# Reshaping a nanobody against RPABC3

The starting design is a 125-residue nanobody against Nosematidae RPABC3, a subunit shared by RNA polymerases I, II and III. It lays its three binding loops, CDR1 to CDR3, across the target's strands and neighbouring loops.

Target sequence: MILLNKKMVVSDIDKEGKLYSNVSRAYLKADDSTEIVLDYHSILLRISKDDVLYLQLFEGEEKVECEYQMNGMVYKIEDLDGRVEVWISFGGLLMIQKIAKDQIVGLNDRSRVSLAISKV

Starting nanobody: QVQLVESGGGVVQPGRSLRLSCAASGSVSGIEKMGWYRQAPGKQRELVASIYRDFSLTNYADSVKGRFTISRDNSKNTMYLQMNSLKPEDTAVYYCYAIQIPPYPGRNGRLYDYWGQGTQVTVSS

Folding the sequences together gives this model.
């Protein structure tokens, strides 16, 4: 099941500094006000501010065609008055997704998910 | 282990202000989010406000927007809630809350939740 399939713009990278070498934090925005904060392996994925990324988030661990893929688990879904915040850990690399409530139908705590990323 | 200690609760008249504090201690690396929840008698616990380690990112319940301001001092591992224009409906026990991901490159990808003991806020004439 596809949970997100969206072009997003990198609005910032590492704006609060880095926690680890080889790990960066990207801040992503979409036209529909979807926001994502994403930790990623910066050696394996090379991106910069203003890049446009194509993101696919889906249930399962199936390998797909993309530049960069991580498998993880949903740890928390939190209601924010008409939007939800989804916390996903990819082996310790965090993704925080703030999206409209109706876009998470079928997603639950402990769901296994994959994130696939390609540059546009 | 992270310990959360709230302070600043009390009894105030409608229209007045209070400032709550929550100090985090222990193994505090990797606290990604702190927040305030509240629970009134006979009601479910609800999110009031939260703030991320990247403190430009905040959330507020609609019922407190414009009246409450959350802030965070990462150097002191302390979060604050400025509560202005208080209403009787704000009466509740306020709980500090934190989410931690231990520092990478640990092999465990777990999130850990922590709760404080709560502090009472009472708004009445």

Numbering is sequential along each chain and follows no antibody scheme. The binder's E32, K33, Y52, I99 and L111 gather around target W87. Salt bridges join binder E32 to target R25, binder K33 to target E78 and E85, and binder D113 to target K76.

Every structure and binding effect here is a computed estimate, presumably reasonable but never measured.

## 1. R53T and Y97M

Q: Binder R53 rests on target L19 near the like-charged R25, and binder Y97 hydrogen-bonds to target K76. Is the target predicted to be bound less tightly after R53T and Y97M?

A: Yes, less tightly. The mutant has no reliable pose, but methionine's inability to replace the tyrosine's hydrogen bond may contribute.

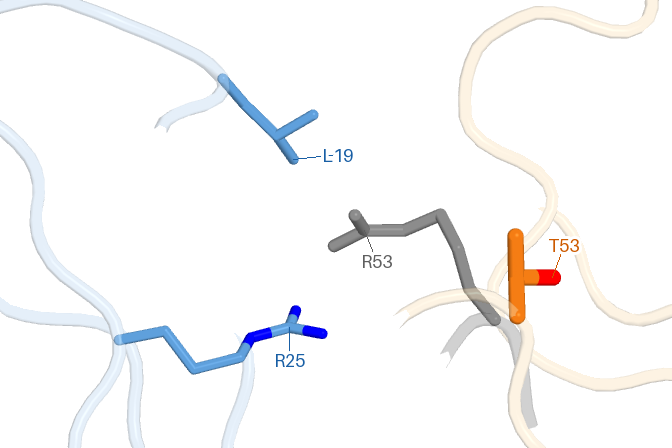
R53T overlaid on the earlier pose near target L19 and R25, with the old side chain gray, the new one orange and target residues blue. The close-ups each come from a single predicted structure, whose polar contacts are dashed; some don't hold up in repeat predictions, and the text doesn't count them.

## 2. D54A and P103I

Q: Binder D54 lies against target E16 and hydrogen-bonds to target Y27, while binder P103 touches target Y20. Are D54A and P103I expected to harm binding?

A: Yes, likely harmful. The pose is uncertain, though losing the bond to Y27 could outweigh any relief from repulsion by E16.

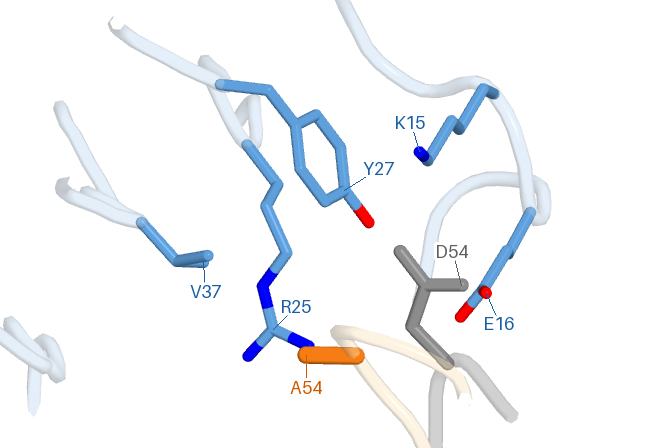
D54A beside target E16, R25 and Y27.

## 3. R53F and L111F

Q: Binder R53 touches target L19, and binder L111 sits against target Y75 and W87. What is the predicted verdict on R53F and L111F: tighter, looser or the same?

A: Looser. Without a dependable pose, neither phenylalanine can be singled out.

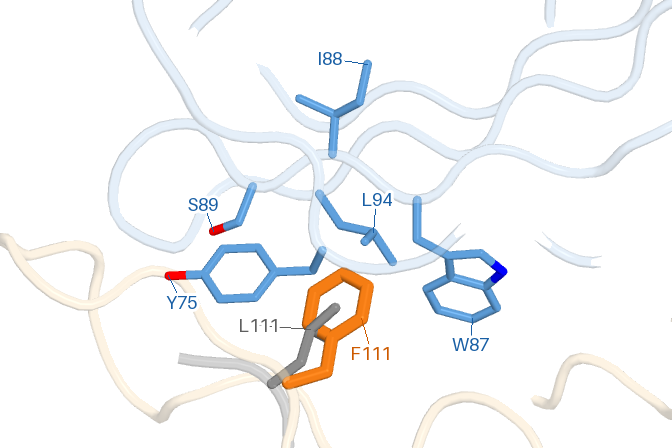
L111F overlaid on the earlier pose near target Y75, W87 and L94.

## 4. R53S and I99M

Q: Binder R53 meets target L19, while binder I99 leans on target K76 and W87. Will modelled binding weaken after R53S and I99M?

A: Yes, it weakens, and no clear pose emerges. The arginine may be useful despite its positive neighbour, but it has not been changed alone.

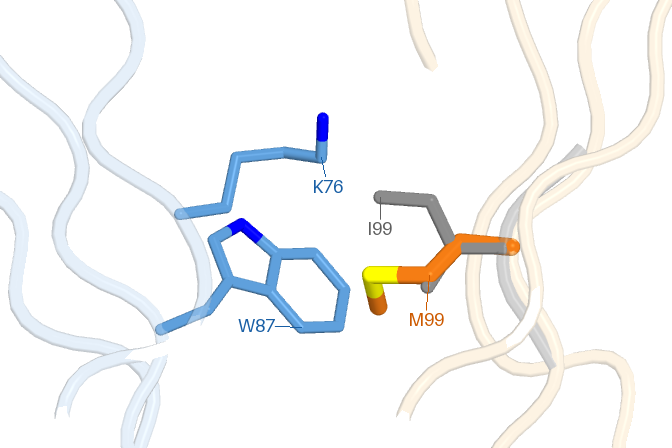
I99M overlaid on the earlier pose beside target K76 and W87.

## 5. F55Y, S56D and T58R

Q: In CDR2, F55 grazes target E16, S56 hydrogen-bonds to target K15, and T58 just reaches target K98. Are F55Y, S56D and T58R predicted to be harmful?

A: Yes, likely harmful. Two new charges enter the loop, but the placement is too uncertain to reveal a cause.

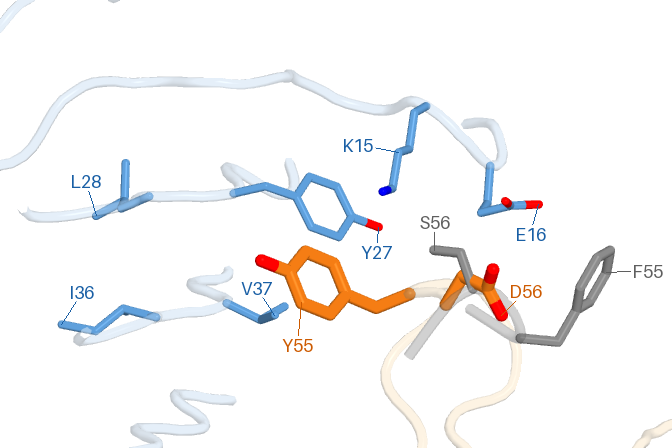
F55Y and S56D overlaid on the earlier pose near target K15, E16 and Y27.

## 6. P102G and L111F

Q: In CDR3, P102 has no lasting contact, and L111 touches target Y75 and W87. Is computed binding tighter, looser or the same with P102G and L111F?

A: About the same, so neither is kept. F111 additionally reaches target S89 and L94, but binder G109 loses its backbone hydrogen bond to S89. These and other nearby gains and losses may cancel.

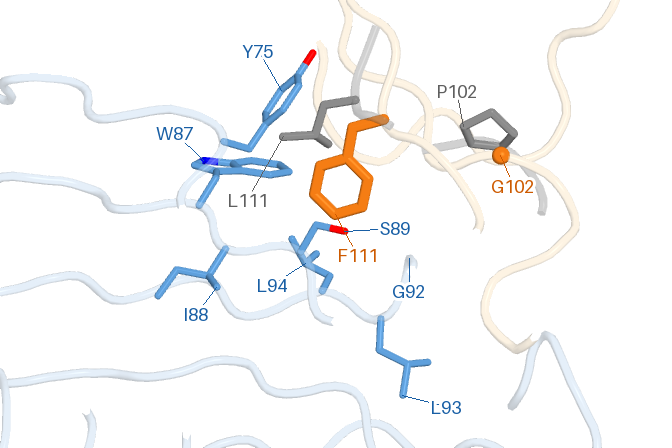
L111F and P102G with target Y75, W87, S89 and L94.

## 7. Y52N and S56D

Q: Binder Y52 hydrogen-bonds to target E85 and covers target W87 and I96, while binder S56 bonds to target K15. Is a looser hold expected after Y52N and S56D?

A: Yes, looser. The pose is unresolved, though asparagine plausibly offers too little surface to replace the ring.

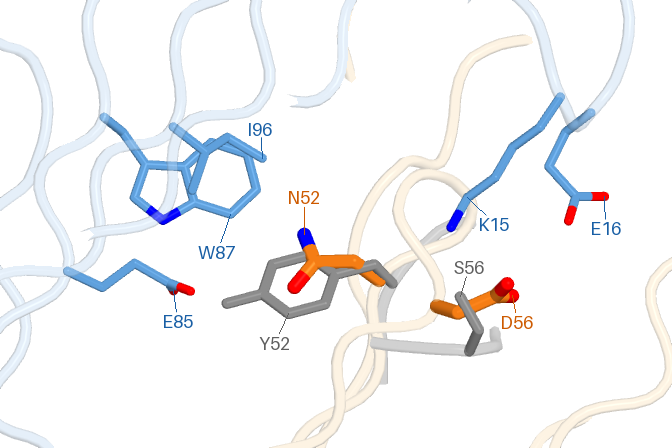
Y52N and S56D overlaid on the earlier pose near target K15, E85 and W87.

## 8. D54V and Y104L

Q: Binder D54 hydrogen-bonds to target Y27, and binder Y104 nestles among target Y20, V23, H41 and L93. Are D54V and Y104L predicted to hurt binding?

A: Yes, they likely hurt. Both remove polar groups, but no trustworthy pose shows whether that matters.

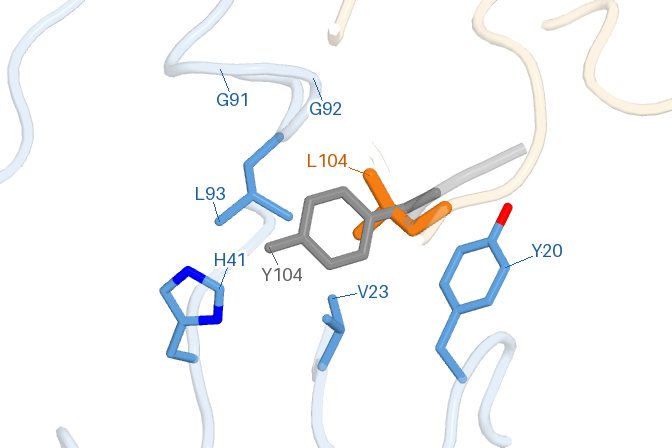
Y104L among target Y20, V23, H41 and L93.

## 9. L57W, I99Y and Y104G

Q: Binder L57 brushes target Y27 and V37, I99 meets target K76 and W87, and Y104 occupies the patch around target Y20. What is the modelled verdict on L57W, I99Y and Y104G?

A: Tighter, and this mutant replaces the start as the best design so far. W57 spreads over target E35, V37, I96 and K98, hydrogen-bonding to E35. Y99 keeps the old packing and bonds to target E78, as does binder Y97, which leaves target K76. G104 makes no stable contact, so the two new aromatics probably more than repay the lost one.

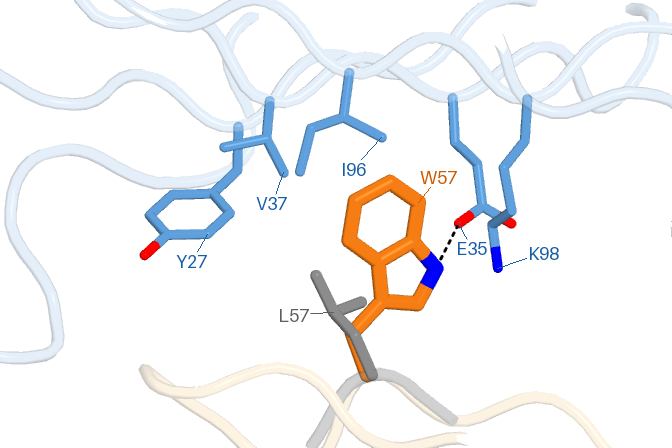
L57W with target E35, V37, I96 and K98.

## 10. Y97V and L111M

Q: Binder Y97 now bonds to target E78, and L111 rests on target Y75, K76 and W87. Will predicted binding be less tight after Y97V and L111M?

A: Yes, far less tight, with no settled pose. Valine cannot supply that hydrogen bond, and flexible methionine may fit less snugly than leucine.

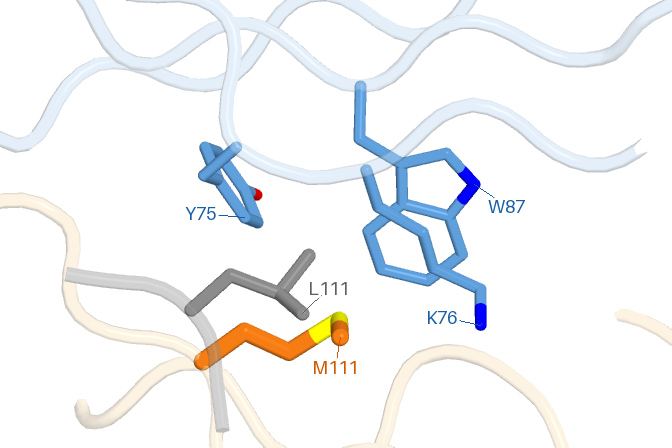
L111M beside target Y75, K76 and W87.

## 11. Y99F and N108S

Q: Binder Y99 lies on target K76 and W87 and bonds to target E78, while N108 skims target Y75. Are Y99F and N108S expected to be harmful?

A: Yes, likely very harmful. Phenylalanine lacks the hydroxyl that bonds to E78, a plausible cause, although the second mutation and an unreliable pose leave doubt.

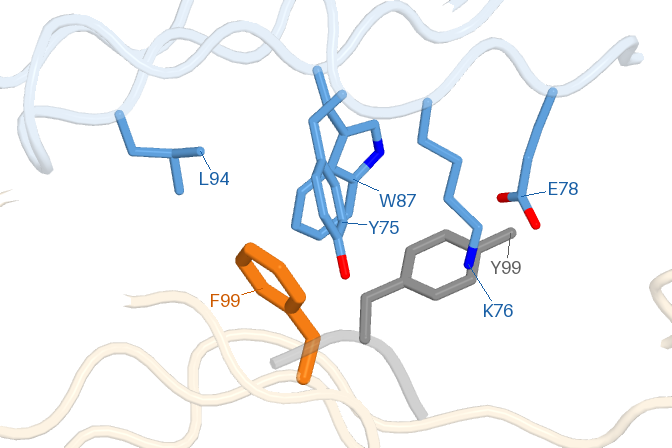
Y99F beside target K76, E78 and W87.

## 12. F55Y and Y99W

Q: Binder F55 touches target Y27, and Y99 bonds to target E78. Do F55Y and Y99W give tighter, looser or the same predicted binding?

A: Looser. Y55 has no lasting contact, and W99 still meets target K76 and W87 but misses E78. Binder Y97 and G109 also lose hydrogen bonds. A larger ring seems a poor substitute for a well-placed hydroxyl.

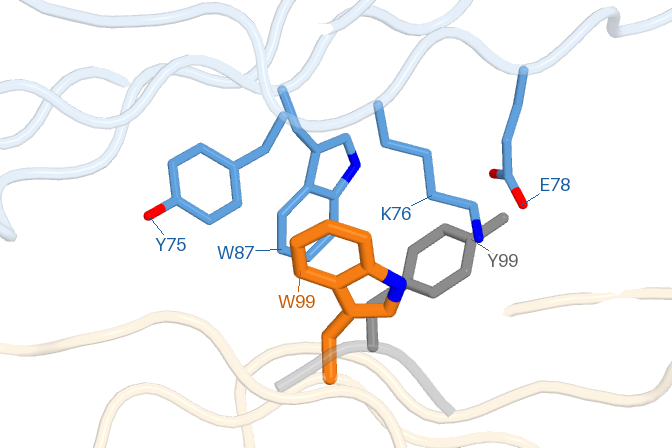
Y99W with target K76, E78 and W87.

## 13. S29F and P103T

Q: S29 in CDR1 has no steady partner, and P103 in CDR3 only grazes target Y20. Is the target expected to be held less tightly after S29F and P103T?

A: No, more tightly, and both carry forward. F29 settles on target L19. T103 makes no stable contact, but binder P105 now meets target Y20 and L93, and binder G106 bonds backbone to backbone with target G91. Hydrophobic burial, a rearranged CDR3 or both could explain the gain.

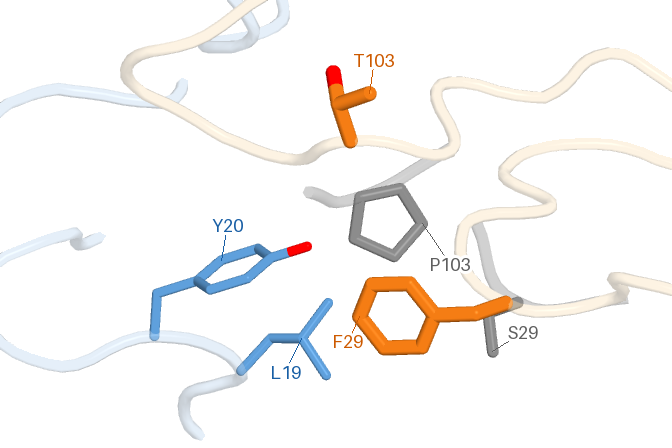
S29F and P103T near target L19 and Y20.

## 14. I101Y and N108P

Q: In CDR3, I101 touches target L94, and N108 has no regular contact. Are I101Y and N108P predicted to harm binding?

A: No, likely neutral, and neither is kept. Y101 retains the contact and hydrogen-bonds to target S89 and the backbone of target G92. Losses elsewhere, including binder Y52's packing against target W87 and Y97's bond to target E78, may offset this.

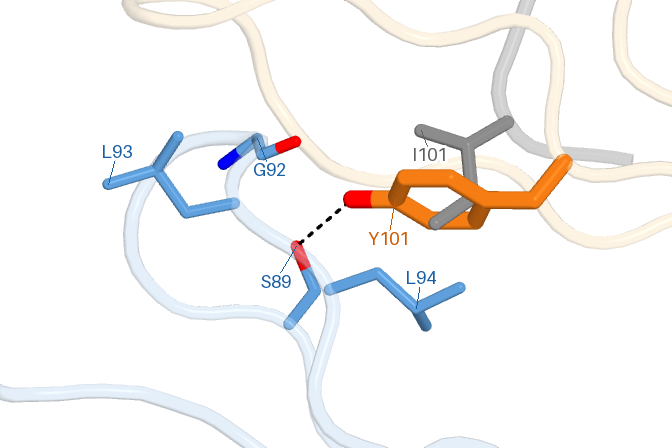
I101Y with target S89, G92 and L94.

## 15. R53K, R107E and G109N

Q: Binder R53 sits near target R25, R107 brushes target G91, and the G109 backbone bonds to target S89. What is the computed verdict on R53K, R107E and G109N?

A: Far looser, with no credible pose. Replacing glycine may strain CDR3, though the charge reversal or the lysine could also be responsible.

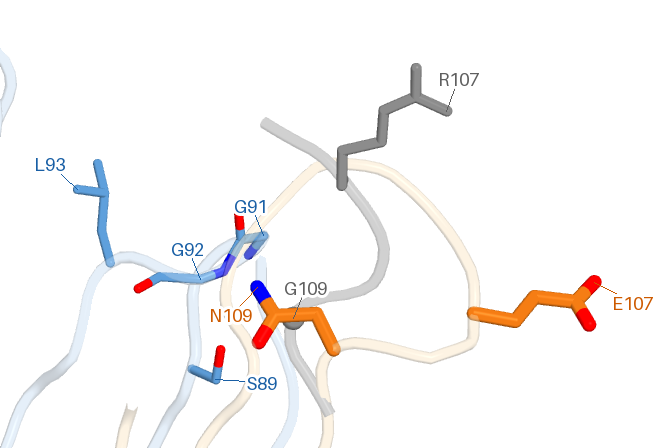
G109N and R107E overlaid on the earlier pose near target S89 and G91.

## 16. S56D and I101Y

Q: Binder S56 bonds to target K15, and I101 rests on target L94. Will modelled binding loosen after S56D and I101Y?

A: No, it tightens, making this the best design so far. Y101 lies against target Y75, S89, G92 and L94 and hydrogen-bonds to S89. D56 sits near the like-charged target E35, yet binder D54, F55 and W57 gain contacts, while some others are lost. Tyrosine seems to suit this partly polar patch, but I101Y was neutral alongside N108P, so it cannot take sole credit.

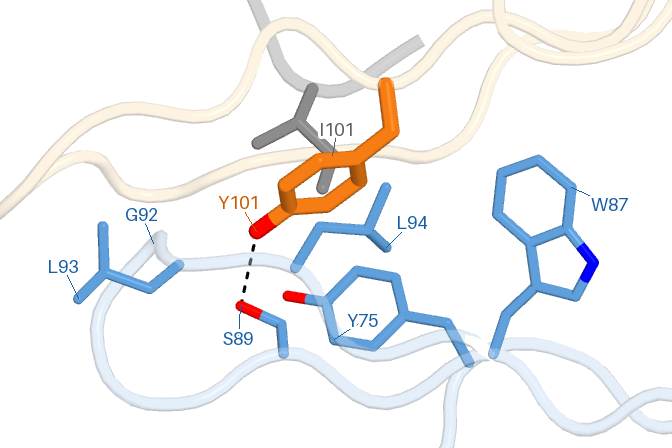
I101Y among target Y75, S89, G92 and L94.

## 17. Y52E and D54A

Q: Binder Y52 contacts target E85, W87 and I96, while D54 now forms a salt bridge with target R25 and bonds to target K15 and Y27. Are Y52E and D54A expected to be harmful?

A: No, likely neutral, and neither is adopted. E52 loses the ring's packing and faces the negative target E85, while A54 touches target V37. Binder Y99 also loses its bond to target E78. New contacts, including a salt bridge from binder R53 to target E16, may compensate.

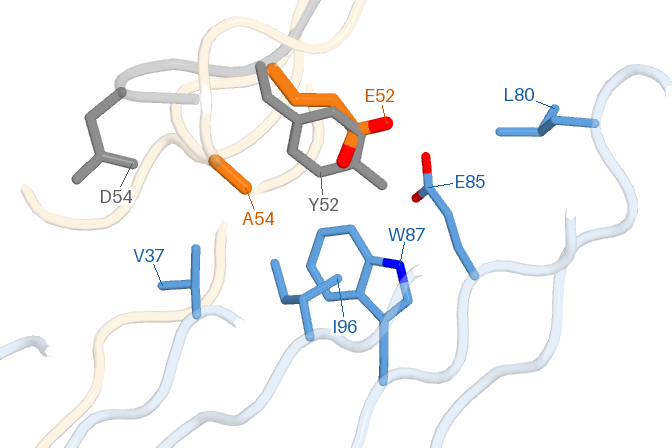
D54A and Y52E near target V37, E85 and W87, with the old binder overlaid on the new pose.

## 18. T103V and G104N

Q: Binder T103 now hydrogen-bonds to target D39 and the backbone of target G92 and L94, while G104 bonds backbone to backbone with G92. Is predicted binding tighter, looser or the same after T103V and G104N?

A: Tighter, and both are kept. V103 gives up threonine's bonds, and its backbone bonds to target Y20. N104 preserves the link to G92. Binder G106 loses its bond to target G91, but Y101 gains bonds to the backbone of target G91 and L93. The benefit may come from how the whole loop settles.

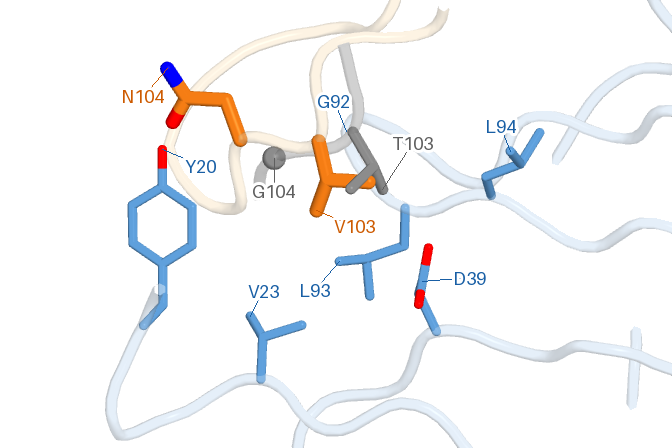
T103V and G104N with target Y20, D39 and G92.

## What the predictions favor

Mutant 18 is the best design overall, predicted to bind far better than the start. It carries S29F, S56D, L57W, I99Y, I101Y, P103V and Y104N.

Final sequence: QVQLVESGGGVVQPGRSLRLSCAASGSVFGIEKMGWYRQAPGKQRELVASIYRDFDWTNYADSVKGRFTISRDNSKNTMYLQMNSLKPEDTAVYYCYAYQYPVNPGRNGRLYDYWGQGTQVTVSS

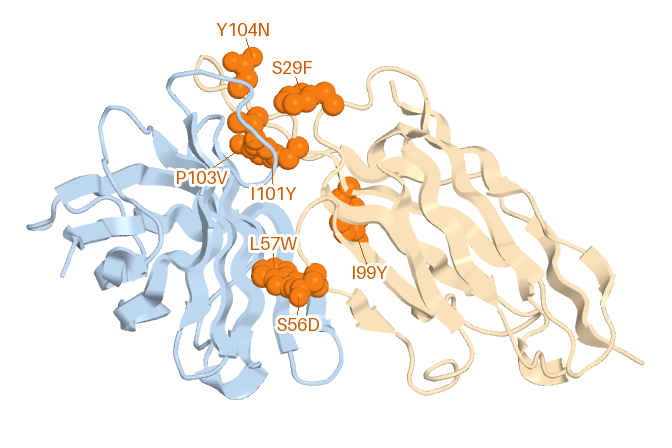
The final complex, with the target pale blue, the binder pale orange and side chains that differ from the start as orange spheres.

The predictions favor covering the target's hydrophobic W87, L94 and I96 while pairing the charges around them. Binder E32, K33 and D113 supply salt bridges in both the starting and final designs, though none was varied. Binder Y52 and L111 add packing against W87.

Aromatics that also donate a hydrogen bond appear to suit this mixed surface: tryptophan at binder position 57 for target E35, tyrosine at 99 for target E78, and tyrosine at 101 for target S89. At the edge, hydrophobic F29 covers target L19. Binder positions 103, 104, 107 and 109 bond through their backbone, so loop shape probably matters more there than bulk.

Because mutations always came in groups, advice on single positions is inferred. The predictions discourage replacing binder Y99 with phenylalanine or tryptophan, swapping Y97 for a nonpolar side chain, or changing R107 and G109 together. Every mutant lacking binder R53 also fares worse, so they favor keeping that arginine despite the like charge nearby.